Minibinder design against ribosomal protein bS16

A tyrosine on a β-strand, surrounded by arginines, marked the binding site on small ribosomal subunit protein bS16 from Myxococcia. No binding was measured here, and every structure and effect is a prediction.

Target sequence: MTTIRLRRSGGRNEPYYQVVVADSRRARNGRCLEQLGHYAPRGSKSFAIDRERLAFWVQRGARLSRTVAELVARHPAPTEAPAASAAPAAQG

Starting 85-residue minibinder: SLEEQVTEGREDLIQVVEDAVEKGMSKEEALSEFNDVYKAEETMIEEQIEDEAEEGEDEAVLQALKQKFIEIGKSLFQLLIALLQ

Predicted structure:
Amino acid sequence: MTTIRLRRSGGRNEPYYQVVVADSRRARNGRCLEQLGHYAPRGSKSFAIDRERLAFWVQRGARLSRTVAELVARHPAPTEAPAASAAPAAQG
Amino acid sequence: SLEEQVTEGREDLIQVVEDAVEKGMSKEEALSEFNDVYKAEETMIEEQIEDEAEEGEDEAVLQALKQKFIEIGKSLFQLLIALLQ
């Protein structure tokens, strides 16, 4: 089973996370199939994710962890509307 | 191992509490930051438990470790609240 989950990548006492694609049968040693982004709950307080690669893996049956799903929902894509770039970015 | 992951998560949460006090963070910002770190760590622990249970690890031991982390989080959250007042 392929999942999209957080992987801690910060130094000691620095919670910082990579958003990764992992196969649950191969993930126990920290290996991942792809890095999709990062999450910093402290400091910069940033979240970034490659939404095209996210969609690619979801289409292939990848399941998002609860926290990743919440983060994606809270950080909508800058331009989601495909119609002539008439994006409602002013709402964000 | 899951035991090591629980310990690392505890240390991360302690650092959030210590930094909030040292930097004089507002209550709202400190609680939000703590909660964000806790959710990330709890979720990773849940995923690790699923992985180890599929490998045949004793589920009672895994659930005890999860419960330990939940209790750690509650205790540190209460400490943060007390220190910010």

The binder met the target through helix 1 and, more extensively, helix 2. Each mutant was built on and compared with the template, the best design up to that point. All swaps were in the binder.

Mutant 1. D36F/E41D/E47R changed helix 2, where D36 and E47 had formed salt bridges with target R74 and R5, respectively, and E41 had hydrogen-bonded to target Y17. Once these swaps were introduced, the design became a far weaker predicted binder. No reliable complex emerged. An arginine facing target R5 was a plausible cause, though the other swaps may have contributed.

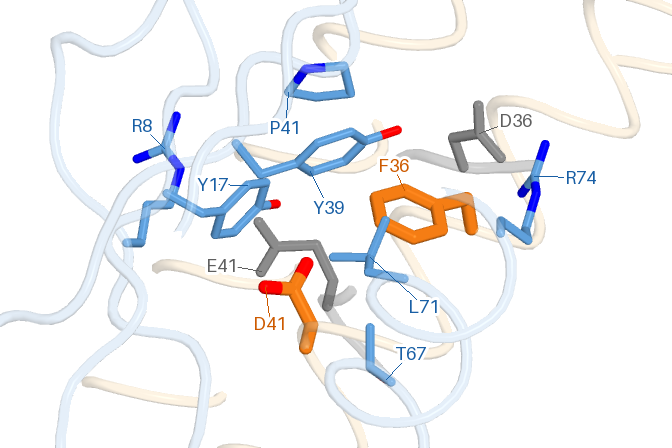
D36F and E41D near target Y17, Y39 and R74, with old side chains gray, new ones orange and target residues blue. Each close-up shows one of several predicted models, with close polar atoms joined by dashes; the description keeps to bonds found in a majority of the models.

Mutant 2. D36W replaced only the aspartate paired with target R74. This binder was a weaker predicted hit than the template. The tryptophan lay against target Y39 and L71, but that nonpolar contact apparently did not repay the lost charge pair.

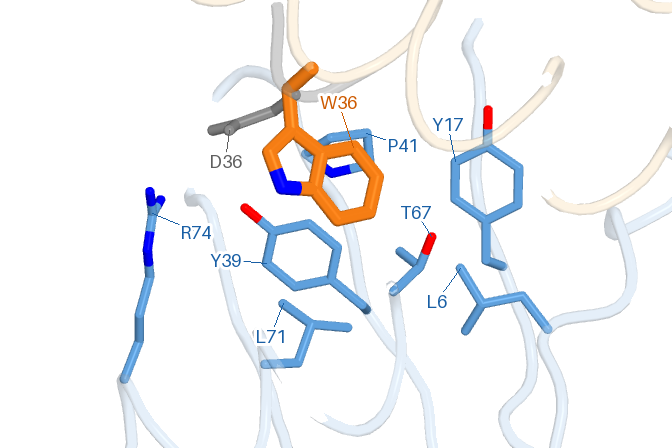
D36W with target Y39, L71 and R74.

Mutant 3. E29D/D51Q altered two helix 2 acids: E29 had no lasting target contact, while D51 had paired with target R5. The predicted binding outcome was a loss. Q51 rested on target A27 without the salt bridge, and binder E55 stopped packing against target R28. Neutralizing position 51 was the likelier cause, since D29 also stayed clear of the target.

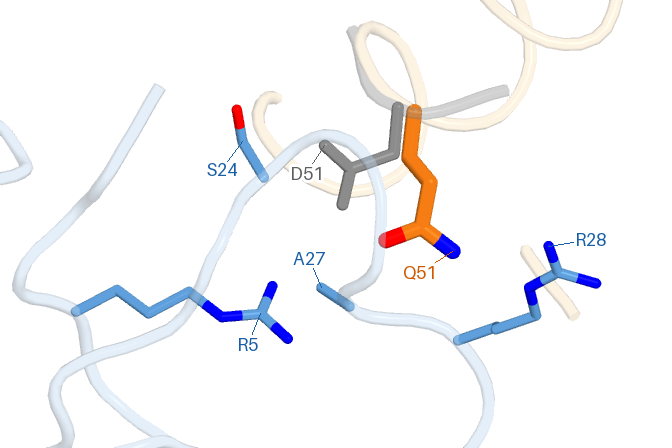
D51Q with target R5, A27 and R28.

Mutant 4. K39E/E46Y/E50P fell along helix 2. K39 had paired with target E70, E46 had paired with target R66, and E50 had grazed target R63. Modelled engagement of the target waned. E39 kept a backbone hydrogen bond to target T67 but put like charge beside E70, and Y46 and P50 made no lasting contact. Binder E47 and D51 also lost their bridges to target R5, perhaps because proline distorted the helix.

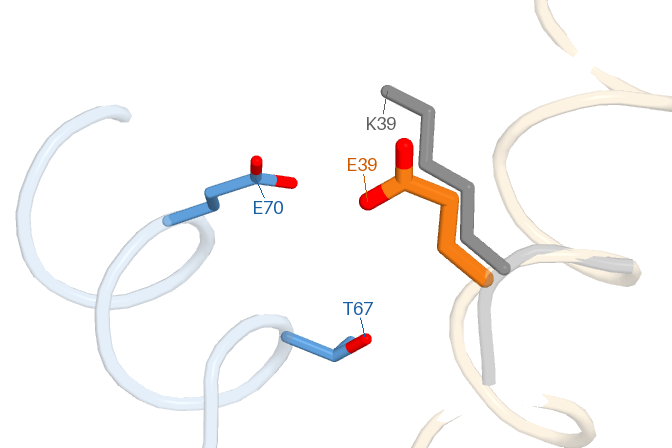
K39E with target T67 and E70.

Mutant 5. E29M/M44F changed the non-contacting E29 and the methionine lying on target L6, R7 and Y17. The predicted annotation was affinity-reducing. M29 found no partner, and F44 only brushed target L6. The rigid ring probably could not follow the surface that methionine had covered.

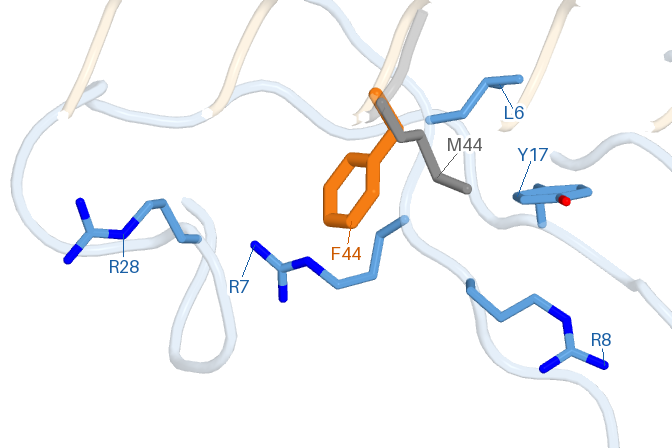
M44F with target L6, R7 and Y17.

Mutant 6. D19E/E47S lengthened the helix 1 acid paired with target R42 and removed the helix 2 acid paired with target R5. In the predictions, the pair seemed to hurt binding badly. The complex could not be modelled with confidence. Serine was probably too short to cover R5, although D19E could have shared the blame.

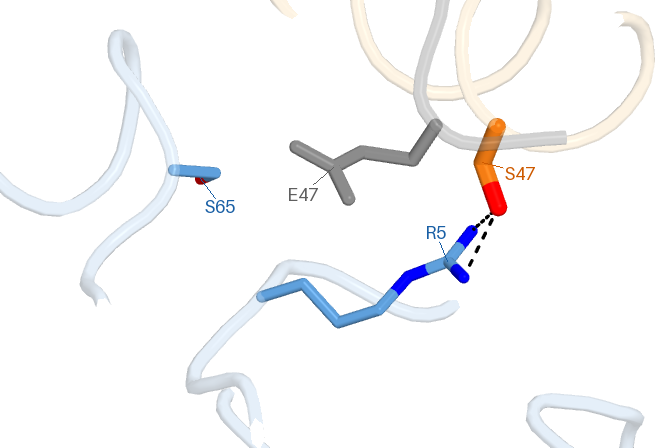
E47S with target R5 and S65.

Mutant 7. D12M/V37W/E41V replaced a salt bridge to target R8 (D12), packing against target P15, P41 and R42 (V37), and a hydrogen bond to target Y17 (E41). With these swaps, the design was expected to bind far more weakly. It had no dependable binding mode. Crowding by the tryptophan and the loss of polar partners were both plausible reasons.

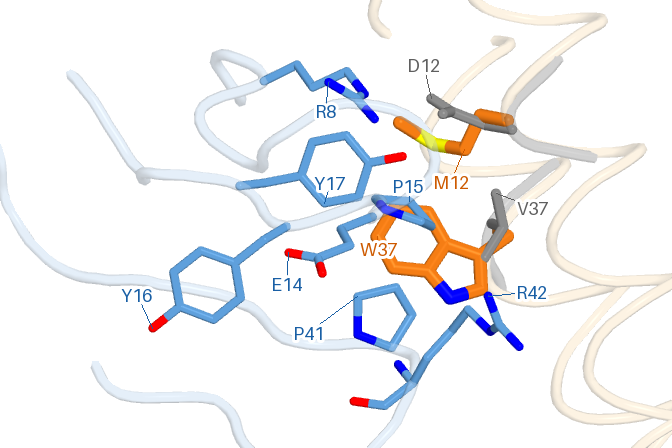
V37W and D12M, laid onto the template's pose, with target R8, P15, P41 and R42.

Mutant 8. Q15E/V16Y changed neighbors on helix 1 that had rested on target N13 and R42, respectively. The resulting binder was a much weaker predicted hit. Its placement on the target was uncertain, so no new contacts could explain this, though tyrosine may have been too bulky beside R42.

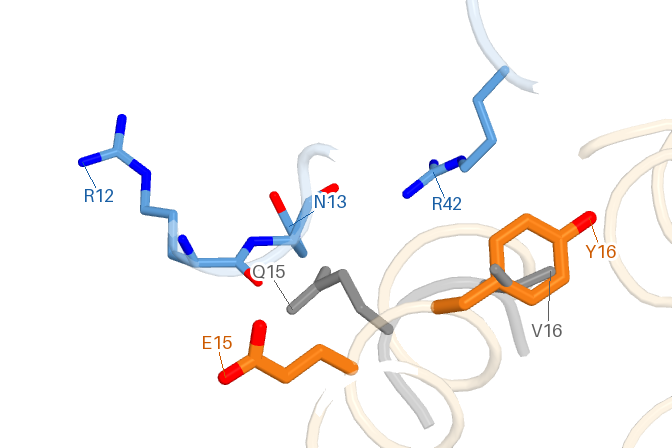
Q15E and V16Y with target R12, N13 and R42.

Mutant 9. D12L/M44A removed the aspartate paired with target R8 and the methionine covering target L6, R7 and Y17. Against the template, the computed outcome was a loss. L12 packed against target N13 and P15, while A44 hardly reached target L6 and Y17. Binder E41 picked up a bridge to R8, but binder E46 lost its bridge to target R66. Either the missing charge or the thinner packing could have been responsible.

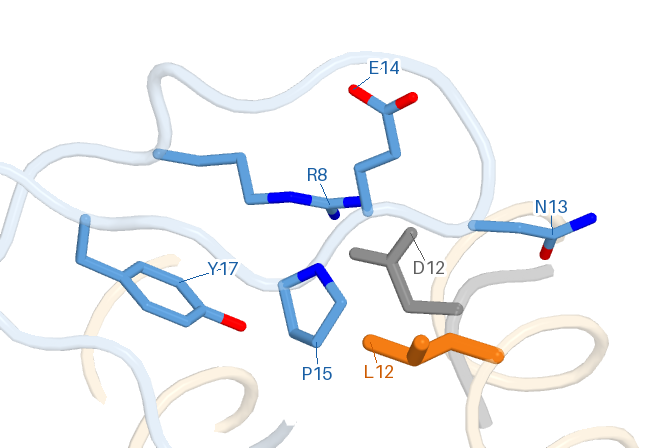
D12L with target R8, N13 and P15.

Mutant 10. E29D/A40V/M44Y combined a swap at the non-contacting E29 with larger side chains at A40 and M44, both of which had touched target Y17. Predicted engagement of the target weakened. V40 additionally reached target Y39 and P41, and Y44 hydrogen-bonded to the backbone of target R8. However, binder E41 lost its hold on Y17, and binder K39 lost its hydrogen bond to target T67. The added bulk seemed to displace existing contacts.

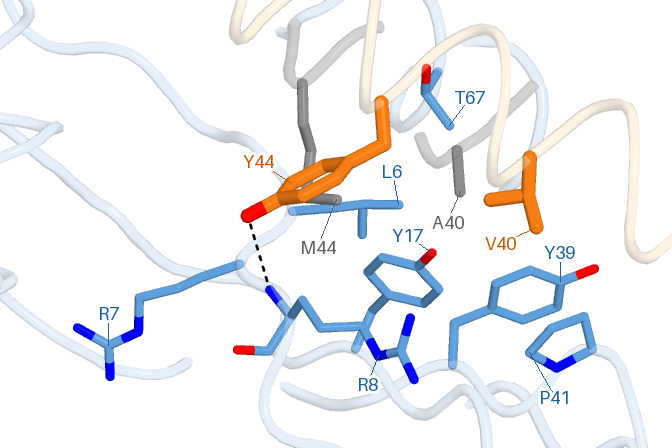
M44Y and A40V with target R8, Y17, Y39 and P41.

Mutant 11. V16Q replaced the helix 1 valine that packed against target R42. The swap was predicted to be affinity-reducing. Q16 still lay on R42 and added a hydrogen bond to it, but binder V37 lost contact with that arginine. A compact nonpolar residue may have held R42 in a better position between the helices.

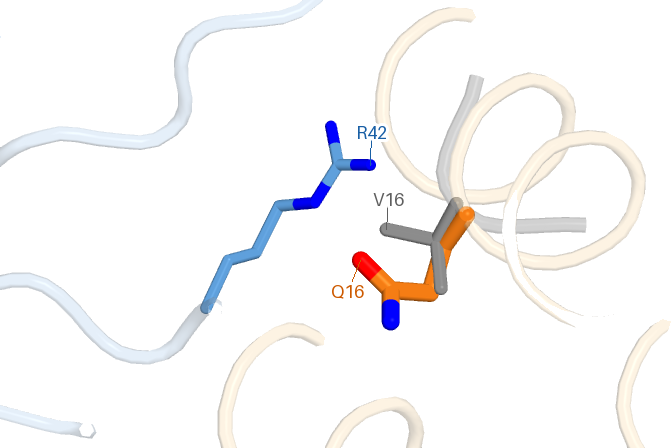
V16Q with target R42.

Mutant 12. T43D replaced the helix 2 threonine that had packed against and hydrogen-bonded to target T67. It seemed to help predicted binding, and the mutant became the template. D43 kept those contacts and added hydrogen bonds to target S65 and the backbone of target R66 and T67. These residues lay at the start of a target helix, where free backbone NH groups and a partial positive charge favor a carboxylate. This capping likely explained the gain.

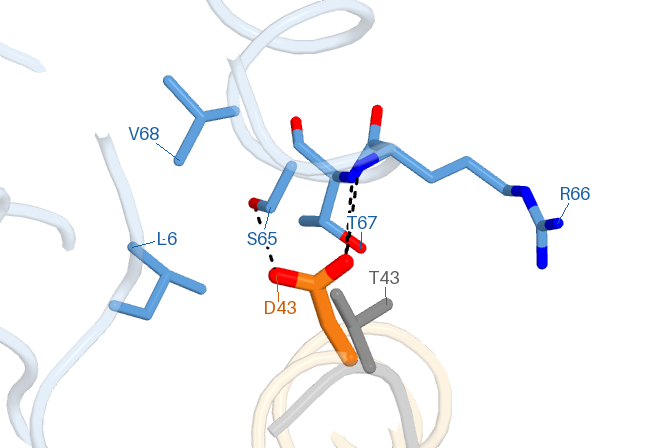
T43D with target S65, R66 and T67.

Mutant 13. A40Y/E55A enlarged the alanine against target Y17 and removed the glutamate paired with target R28, both on helix 2. Once they were introduced, predicted binding became far weaker. No trustworthy complex was obtained. Tyrosine probably did not fit at position 40, though the lost salt bridge may also have mattered.

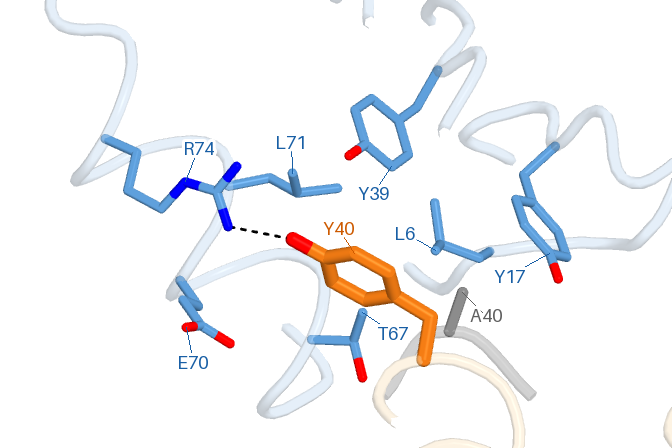
A40Y with target L6, Y17, Y39 and T67.

Mutant 14. E33D/E47H changed two helix 2 acids. In the current template, E33 paired with target R42 and K45, and E47 with target R5 and R63. This binder was a comparable predicted hit and was not carried forward. D33 kept its bridges, while H47 lost its own but still packed against target R5 and S65. That packing, with new bonds from binder S32 and D36 to target K45, may have offset the lost charge.

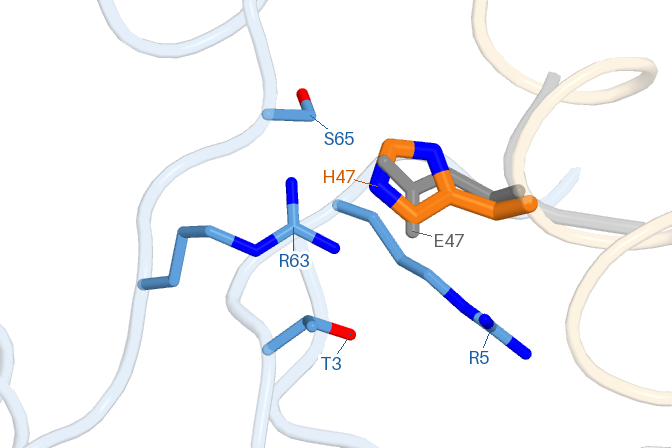
E47H with target R5, R63 and S65.

Mutant 15. E47F/E50Q/D51R removed the cluster of helix 2 acids paired with target R5 and R63. The predicted outcome was a large loss. F47 packed against target R5, A22, S24 and A27, R51 bonded to the backbone of A27, and Q50 only skimmed S24. Binder D43 also lost its bonds to the backbone of target R66 and T67. Stripping negative charge from this basic patch probably shifted the helix and undid the cap.

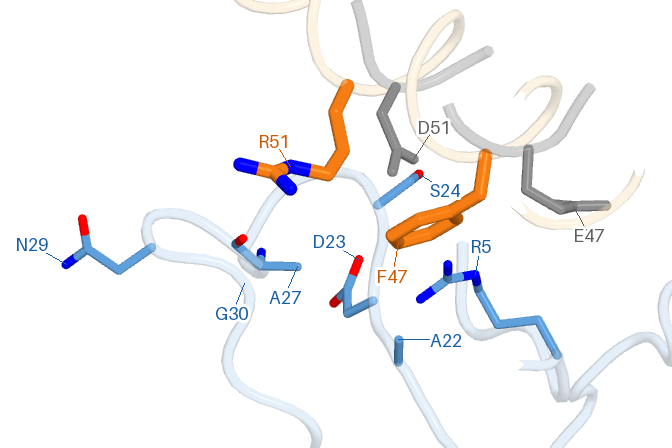
E47F and D51R with target R5, A22, S24 and A27.

Mutant 16. D36E/D51E lengthened two helix 2 aspartates. D36 by now only grazed target Y39, P41 and R74, while D51 paired with target R5. Modelled engagement persisted essentially unchanged, and the template was retained. E36 bonded to Y39 and bridged to R74, and E51 kept the R5 bridge while touching target A27. Both positions appeared to accept either acid.

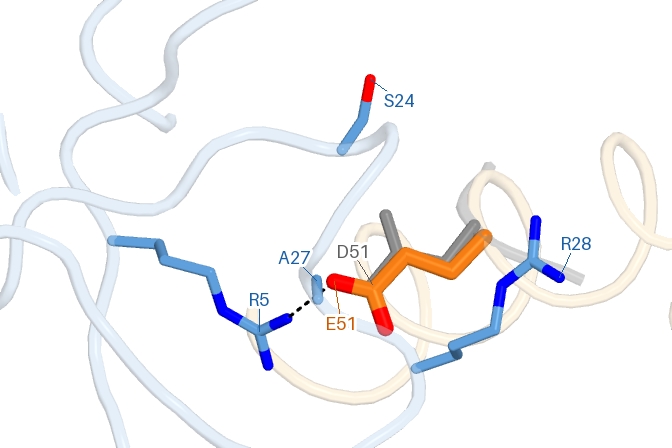
D51E with target R5, S24 and A27.

Mutant 17. E18Q/A40S changed a helix 1 glutamate with no lasting target contact and the alanine against target Y17. The predicted annotation was affinity-enhancing, and this mutant became the template. S40 still packed against Y17, and Q18 remained out of contact. Elsewhere, binder S32 bonded to target K45, and binder E33 to the backbone of target G43. Serine was presumably small enough to fit, but the swapped residues' own contacts did not explain the gain.

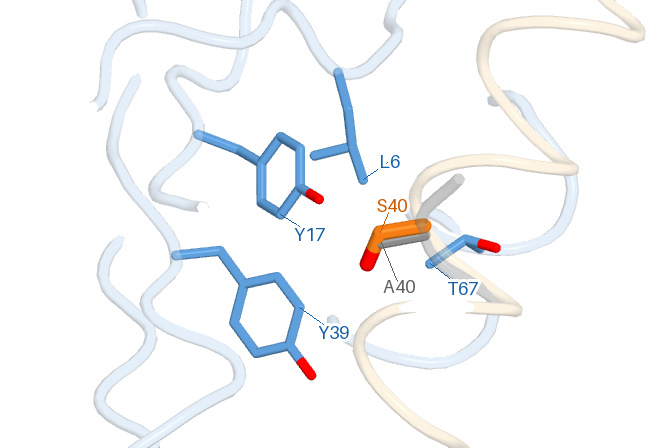
A40S with target L6, Y17, Y39 and T67.

Mutant 18. E8Q/M44I/E54A spanned both helices. E8 had paired with target R8, M44 had covered target L6, R7, R8 and Y17, and E54 had grazed target S24 and R25. The combination seemed to help predicted binding and was kept. Q8 lay on R8 without a salt bridge, I44 packed against L6, R7 and Y17, and A54 made no lasting contact. The less flexible isoleucine may have suited this patch, but no swap was tested alone and no added contact accounted for the gain.

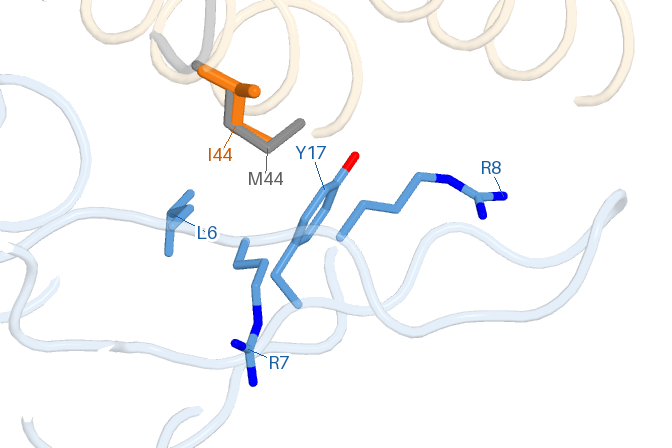
M44I with target L6, R7, R8 and Y17.

The best design overall was mutant 18, carrying E8Q/E18Q/A40S/T43D/M44I/E54A. It had a confidently modelled interface and was predicted to bind far better than the starting design.

Final sequence: SLEEQVTQGREDLIQVVQDAVEKGMSKEEALSEFNDVYKSEEDIIEEQIEDEAAEGEDEAVLQALKQKFIEIGKSLFQLLIALLQ

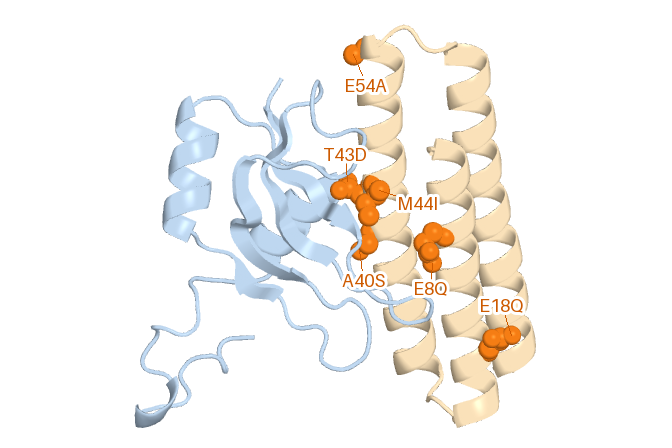
The final complex, with the target pale blue, the binder pale orange and side chains that differ from the start shown as orange spheres.

For this target, the predictions favored a largely acidic binder face around a few compact side chains. The clearest preference, shown by a lone swap, was aspartate at binder position 43, capping the target helix at S65, R66 and T67. Near target Y17, the best design had a small residue at 40, a hydrogen-bonding glutamate at 41 and a medium-sized aliphatic residue at 44. Valines at 16 and 37 packed against target R42.

Around this center, binder D12 paired with target R8, D19 and E33 with target R42, and D36 with target K45, while E47, E50 and D51 met target R5 and R63. Binder K39 supplied a positive charge opposite target E70. Exchanging aspartate and glutamate was tolerated at 33, 36 and 51, as was histidine at 47.

The predictions disfavored aromatic residues at 16, 36, 37, 40 and 44, glutamine at 16, arginine facing target R5, an acid facing target E70, and proline within helix 2. Most of these warnings came from combined swaps, with only D36W and V16Q tested alone.